Side-chain swaps in a nanobody designed against a DUF2577 domain-containing protein

The target was a DUF2577 domain-containing protein from an unclassified Sporosarcina.

Target sequence: MLDIIKRNALKGVNASGPVELIGAVVTQAPPDLAIQLKNDSKLPIPKEIIIVAEHLTRHERKVQIKSSDIKGFTMSADNHVHGYEAIDMTEAEVTFLDELKAGDEVLVTALQGGQTYYIADRVVRYE

Starting nanobody, numbered sequentially rather than by an antibody scheme: QVQLVESGGGLVQAGGSLRLSCAASGSISSINTMGWYRQAPGKERELVAAIWVITGVTYYADSVKGRFTISRDNAKNTVYLQMNSLKPEDTAVYYCAASEVFKRVLYWGQGTQVTVSS

Predicted structure:
């Protein structure tokens, strides 16, 4: 009974085409990004078939910044300095600089039957 | 359930050329990548070149870039390695390999000897 149920569940999962993730290591940093899968082939994957989650790239975002907990003073001008107790920037731009670098460990999935690879996230191991 | 048959190896003088062939048969619909590895006496097997079989994207080891070309005839399920400007350091047994997405087990051919004399 249990073996029959297990076999039927496996058939259902395989028919749906489940997404598999595999570990990889970044071997070359952007712009000539390359990764190597952690499998027996140790196959290097070149940038032409890699898609990277944008948060792993150098990129920009427009933001609003409001805080009542930030205090400071303006720069001196004509012997005057003014205090401020809040920041309210209605449109600011943030540049994210922490892109992939050689040696990073990443989680990867394959698309299009292994013809394109997607880097989902950078991972760490606490030792 | 995938069978790989290599051919085209032999003895050649330095500076010469050889073309290796690898014919794939059996349950080949799940194969996403094919390639060539080589193993010289006393050394570990190393990847030489690979091709992603649908897109045609290629990879080459630094030691063979500009001299070797991997290609595939999709109609014949055959992968070729054109080896030009051969050097004695290229002497090795050359193995065809094929892989499925995320499988740990590669399918291997029997190997073909390439010997480059100085």
């Amino acid at each position: 009974m249990l073996d029959i149920i297990k076999r039927n569940a496996l058939k259902g999962v395989n028919a749906s085409g489940p997404v598999e993730l595999i570990g990889a290591v970044v071997t070359q940093a952007p712009p000539d990004l390359a990764i190597q899968l952690k499998n027996d082939s140790k196959l290097p994957i070149p940038k032409e078939i890699i898609i990277v989650a944008e948060h792993l790239t150098r990129h920009e975002r427009k933001v609003q910044i409001k805080s009542s907990d930030i205090k400071g003073f303006t720069m001196s001008a004509d012997n005057h300095v003014h205090g401020y107790e809040a920041i309210d920037m209605t449109e600011a731009e943030v540049t994210f600089l922490d892109e992939l670098k050689a040696g990073d460990e990443v989680l990867v999935t394959a698309l299009q039957g292994g013809q394109t690879y997607y880097i989902a996230d950078r991972v760490v191991r606490y030792e | 359930q995938v069978q790989l048959v290599e051919s085209g190896g032999g003895l050649v003088q330095a500076g010469g050329s050889l073309r290796l062939s690898c014919a794939a048969s059996g349950s080949i619909s799940s194969i996403n990548t094919m390639g060539w590895y080589r193993q010289a006496p006393g050394k570990e097997r190393e990847l030489v070149a690979a091709i992603w079989v649908i897109t045609g994207v290629t990879y080459y080891a630094d030691s063979v870039k500009g001299r070797f070309t991997i290609s595939r005839d999709n109609a014949k399920n055959t992968v070729y390695l054109q080896m030009n400007s051969l050097k004695p350091e290229d002497t090795a047994v050359y193995y065809c390999a094929a892989s499925e997405v995320f499988k740990r087990v590669l399918y291997w051919g029997q190997g073909t000897q390439v010997t480059v004399s100085s």

All structures, and the effects of all swaps on binding, were computed rather than measured.

Design 1. I54Y/L106F gave a predicted loss relative to the starting nanobody, the first reference. In CDR2, I54 had lain against target Q115 and hydrogen-bonded to it through the backbone, while L106 in CDR3 had touched target S41. The variant could not be placed on the target with confidence. One or both aromatic rings may have fitted poorly, but their effects could not be separated.

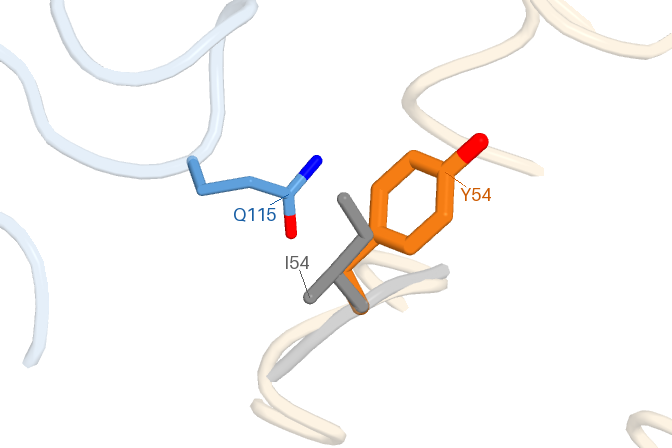
I54Y beside target Q115, with the old side chain in gray, the new one in orange and target residues in blue. Here and below, any dashes link polar atoms that lie close in one sampled model; the discussion ignores those that don't recur across predictions.

Design 2. V101R, in CDR3, was predicted to be neutral and was not kept. Valine had rested on target G113 and G114, whereas arginine kept only G113 and the nanobody shifted. Contacts with target P18 and E48 appeared while others, including that of binder W52 with target I45, disappeared, so the changes may have offset one another.

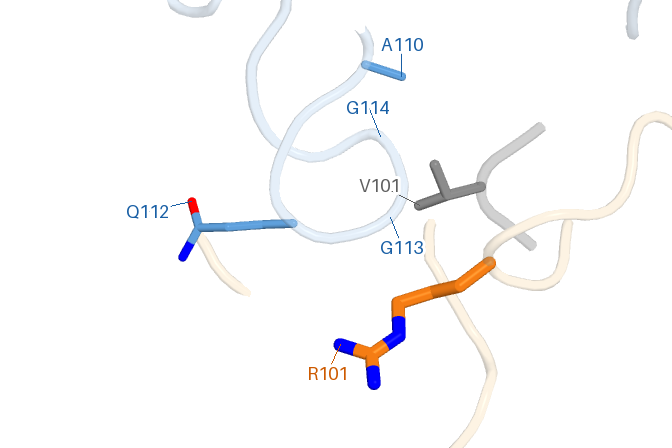
V101R with target A110, Q112, G113 and G114.

Design 3. N32H/R104S left predicted affinity about where it was, and the reference stood. In CDR1, histidine retained the packing on target G114 and the backbone hydrogen bond to Q115, but lacked asparagine's bonds to G114 and Y117. In CDR3, R104 had only grazed target K38 and D40, while serine hydrogen-bonded to N39.

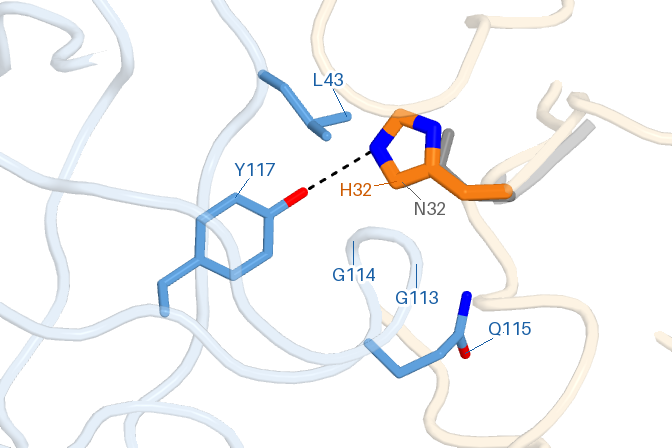
N32H with target L43, G113, G114, Q115 and Y117.

Design 4. Y59V came out ahead in the prediction and became the reference. The CDR2 tyrosine had contacted target P44 alone, whereas valine lay against both P44 and P46. A compact, branched hydrocarbon probably suited these nonpolar proline rings better. Elsewhere, binder R104 gained a hydrogen bond to the backbone of target K38, and binder F102 lost touch with target A110.

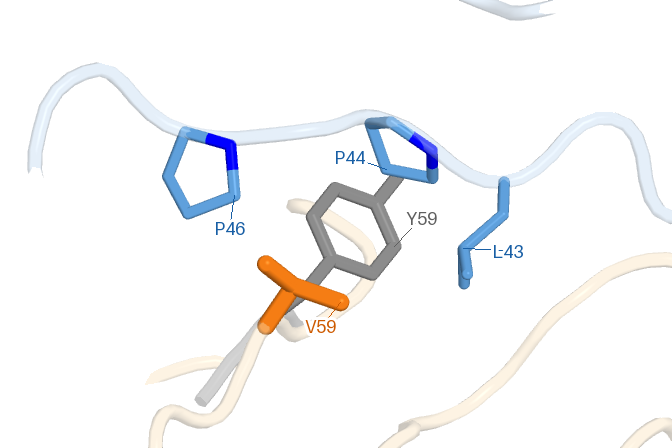
Y59V with target L43, P44 and P46.

Design 5. W52H produced a large predicted loss and was discarded. The CDR2 tryptophan had covered target L43, I45, P46, I49, Q115 and Y117, and had hydrogen-bonded to Y117 and the G114 backbone. The model found no reliable binding arrangement with histidine. Although it can also form hydrogen bonds, its smaller, more polar ring presumably could not cover this largely hydrophobic patch.

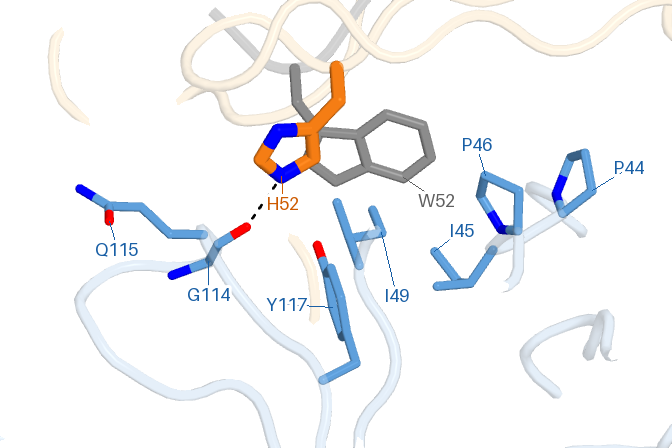
W52H with target P44, I45, P46, I49, G114, Q115 and Y117.

Design 6. With R104H, the prediction was essentially level, and arginine was retained. Its hydrogen bond to the backbone of target K38 disappeared, leaving histidine only brushing K38, N39 and D40. That bond therefore seemed to contribute little.

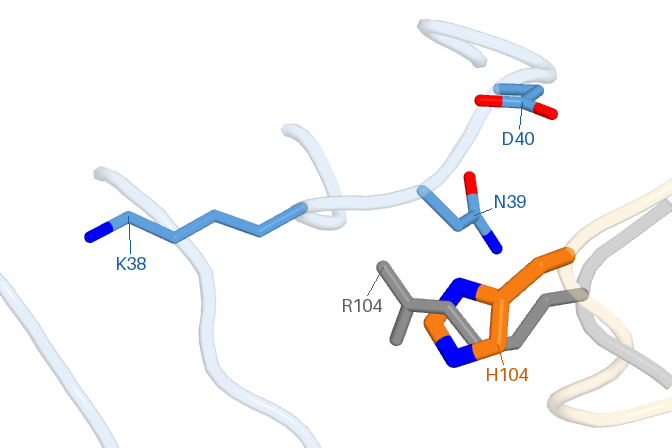
R104H with target K38, N39 and D40.

Design 7. N32R/T33E, both in CDR1, came out even with the reference in the prediction and was not adopted. Arginine formed a salt bridge with target D40 and a hydrogen bond to Y117, but gave up asparagine's bond to the G114 backbone. Glutamate lay on target L43, as threonine had. Binder W52 lost contact with target Y117, and framework Y37 lost its bond to target S41. These losses, or the cost of placing a charge beside leucine, may have cancelled any benefit from the salt bridge.

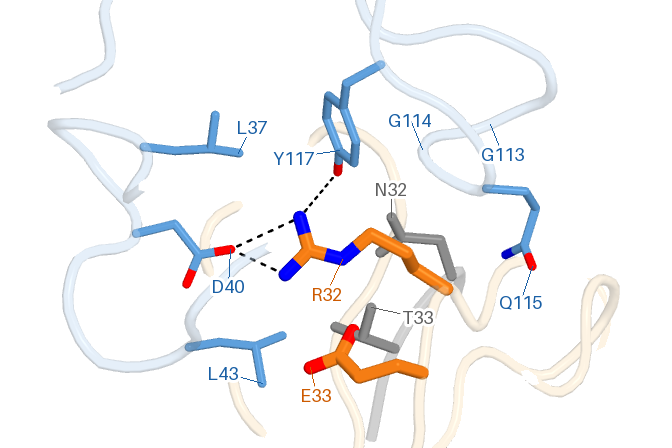
N32R/T33E with target L37, D40, L43, G113, G114, Q115 and Y117.

Design 8. A50L made the nanobody less likely to bind, by the model, so alanine stayed. This CDR2 residue had scarcely reached target L43, while leucine pressed on both L43 and P44. Binder F102 also gained contacts, but binder Y37 and R104 lost their hydrogen bonds to the target backbone at S41 and K38. The added bulk may have pushed this target loop out of its better fit, despite the hydrophobic match.

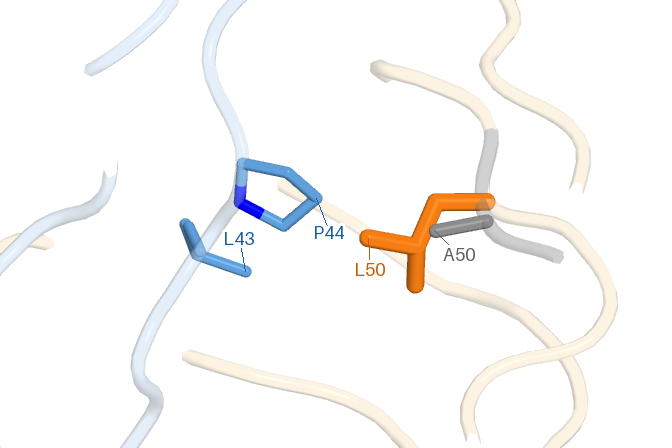
A50L with target L43 and P44.

Design 9. Predicted affinity was far lower with W52T, which was rejected. As with histidine, no dependable complex emerged. Threonine was too short to span the surface from target L43 and I49 to Q115 and Y117. Both results suggested that the breadth of the tryptophan ring anchored the interface.

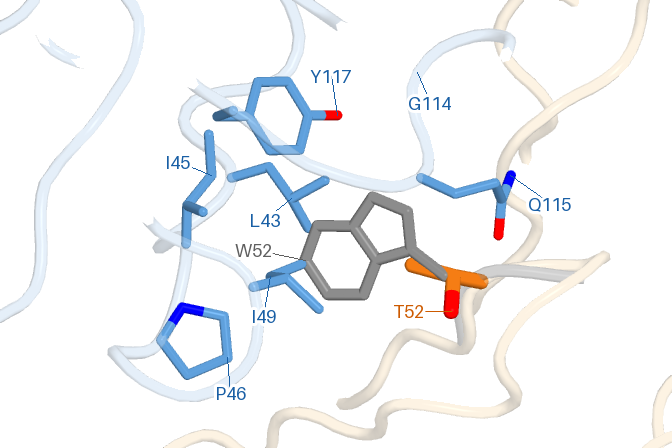
W52T, laid onto the reference pose, with target L43, I45, P46, I49, G114, Q115 and Y117.

Design 10. N32S/F102T was predicted to be beneficial and joined Y59V in the reference. Serine preserved the packing on target G114 and the backbone bond to Q115, though not asparagine's bond to G114. In CDR3, F102 had lain against the acidic target residue E20, whereas threonine sat on G113. Binder L106 also reached target D40, and R104 lost its bond to target K38. Smaller side chains may have settled more easily against the target's glycine loop, but neither swap was tested alone.

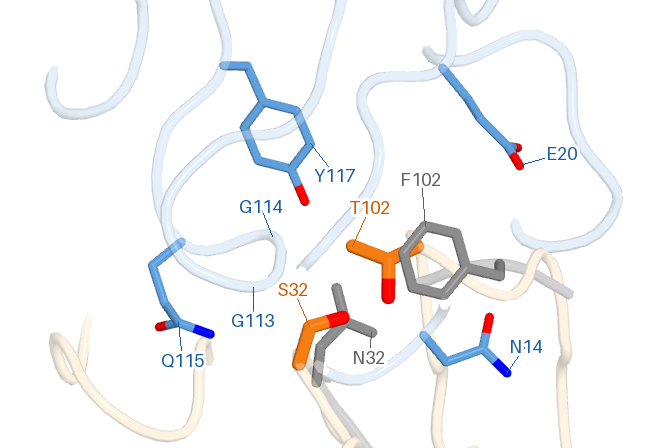
N32S/F102T with target N14, E20, G113, G114, Q115 and Y117.

Design 11. I54L made no appreciable difference to predicted binding, and isoleucine remained. Leucine reproduced both the packing against target Q115 and the backbone hydrogen bond to it, so the branching of this side chain appeared unimportant.

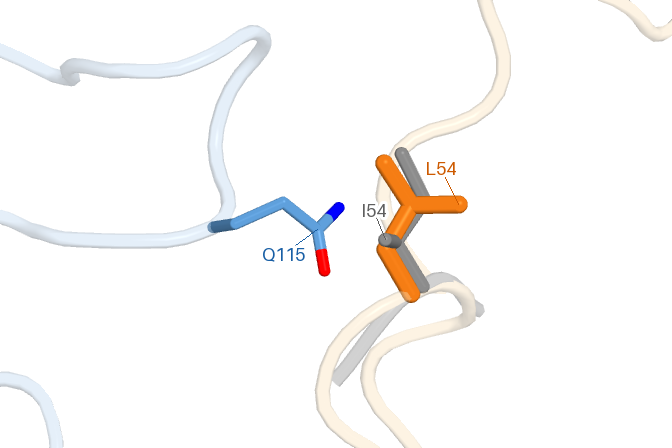
I54L with target Q115.

Design 12. K103L yielded a predicted gain and was carried forward. The CDR3 lysine had made no consistent contact with the target. Leucine nestled among target L37, L43, I45 and Y117, and its backbone hydrogen-bonded to S41. Filling this hydrophobic pocket, a poor home for a charged amine, probably explained the gain. Binder A50 and T55 also came to rest on target L43 and I49, respectively. The gain came despite the loss of hydrogen bonds from binder Y37 and W52 to target S41 and Y117.

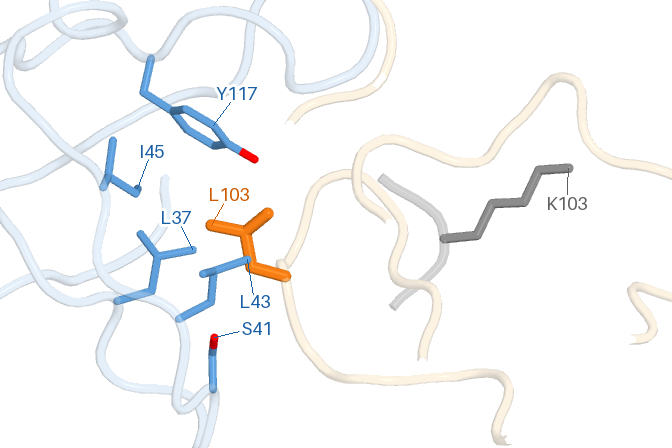
K103L, with the old binder laid onto the new pose, and target L37, S41, L43, I45 and Y117.

Design 13. E100D was neutral in the prediction and was set aside. Neither acidic side chain engaged the target steadily from this CDR3 position. Shortening it preserved the charge, and the only contact lost was between binder R104 and target S41.

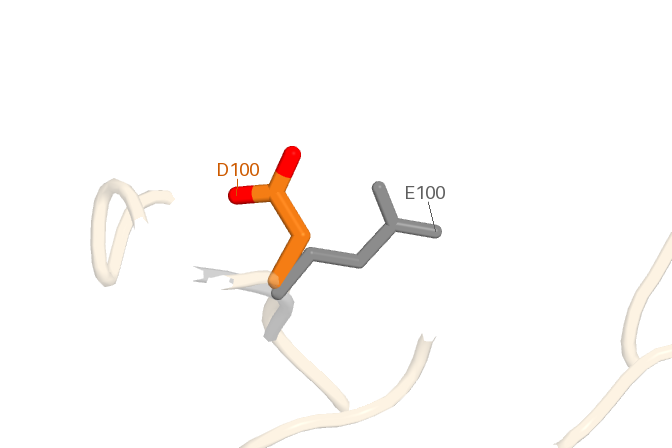
E100D, with no target residue near enough to be drawn.

Design 14. T33I/A50M fell far behind in the prediction and was dropped. T33 had rested on target L43, but isoleucine only skimmed G114 and Y117. Methionine contacted L43, as alanine had. Binder W52 gained target Y117 but lost L43 and I45, and binder S32 no longer packed on target G114. Crowding around L43 may have dislodged the tryptophan. That would agree with the A50L result, although the loss could not be assigned to either swap.

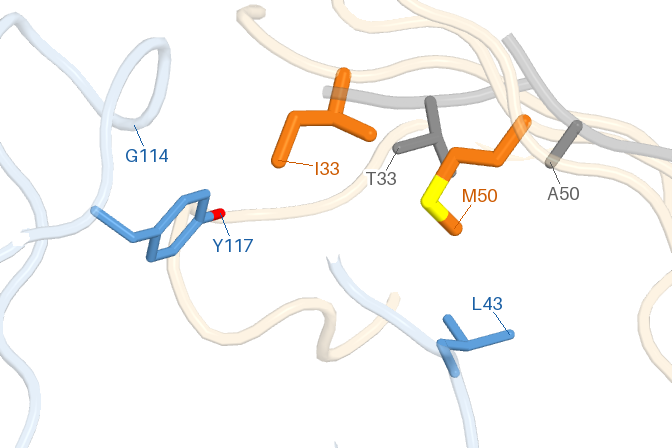
T33I/A50M with target L43, G114 and Y117.

Design 15. I54G neither raised nor lowered predicted affinity appreciably, and the reference was unchanged. Glycine gave up the packing on target Q115 but kept the backbone hydrogen bond, while binder S32 lost its packing on target G114. Together with I54L, this suggested that position 54 needed no particular side chain to hold Q115.

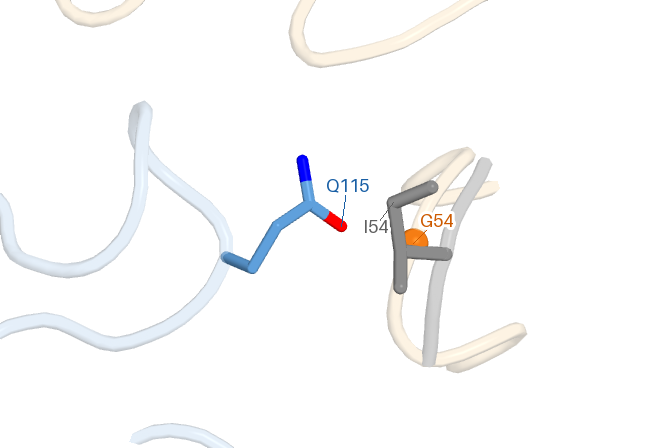
I54G with target Q115.

The best nanobody overall was design 12, carrying N32S/Y59V/F102T/K103L. It had a confidently modelled interface and came out far ahead of the start in the prediction.

Final sequence: QVQLVESGGGLVQAGGSLRLSCAASGSISSISTMGWYRQAPGKERELVAAIWVITGVTVYADSVKGRFTISRDNAKNTVYLQMNSLKPEDTAVYYCAASEVTLRVLYWGQGTQVTVSS

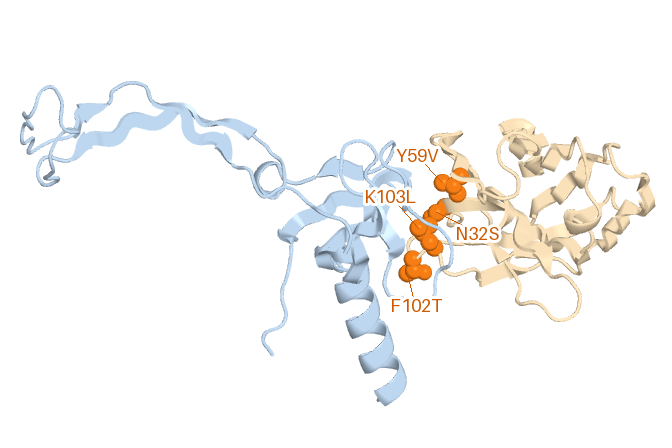
The final complex, with the target in pale blue, the nanobody in pale orange and the side chains that differ from the start as orange spheres.

Overall, the predictions favored well-fitted nonpolar side chains on the target's hydrophobic patch. They called for tryptophan at binder position 52, spanning target L43, I45, P46 and I49, and preferred leucine at 103, among target L37, L43, I45 and Y117. A compact valine at 59 suited the target's prolines. The small polar pair S32 and T102 was favored together, with S32 against the target's glycine loop and the T102 backbone bonding to target N39 in the final model. Backbone hydrogen bonds from binder 32, 54 and 55 held target Q115, while positions 54, 100, 101 and 104 tolerated the single swaps tried.

The predictions argued against shrinking W52, enlarging A50 beside target L43, and the pairs T33I/A50M and I54Y/L106F. Extra contacts alone did not ensure a predicted gain: the design that added a salt bridge to target D40 was merely neutral.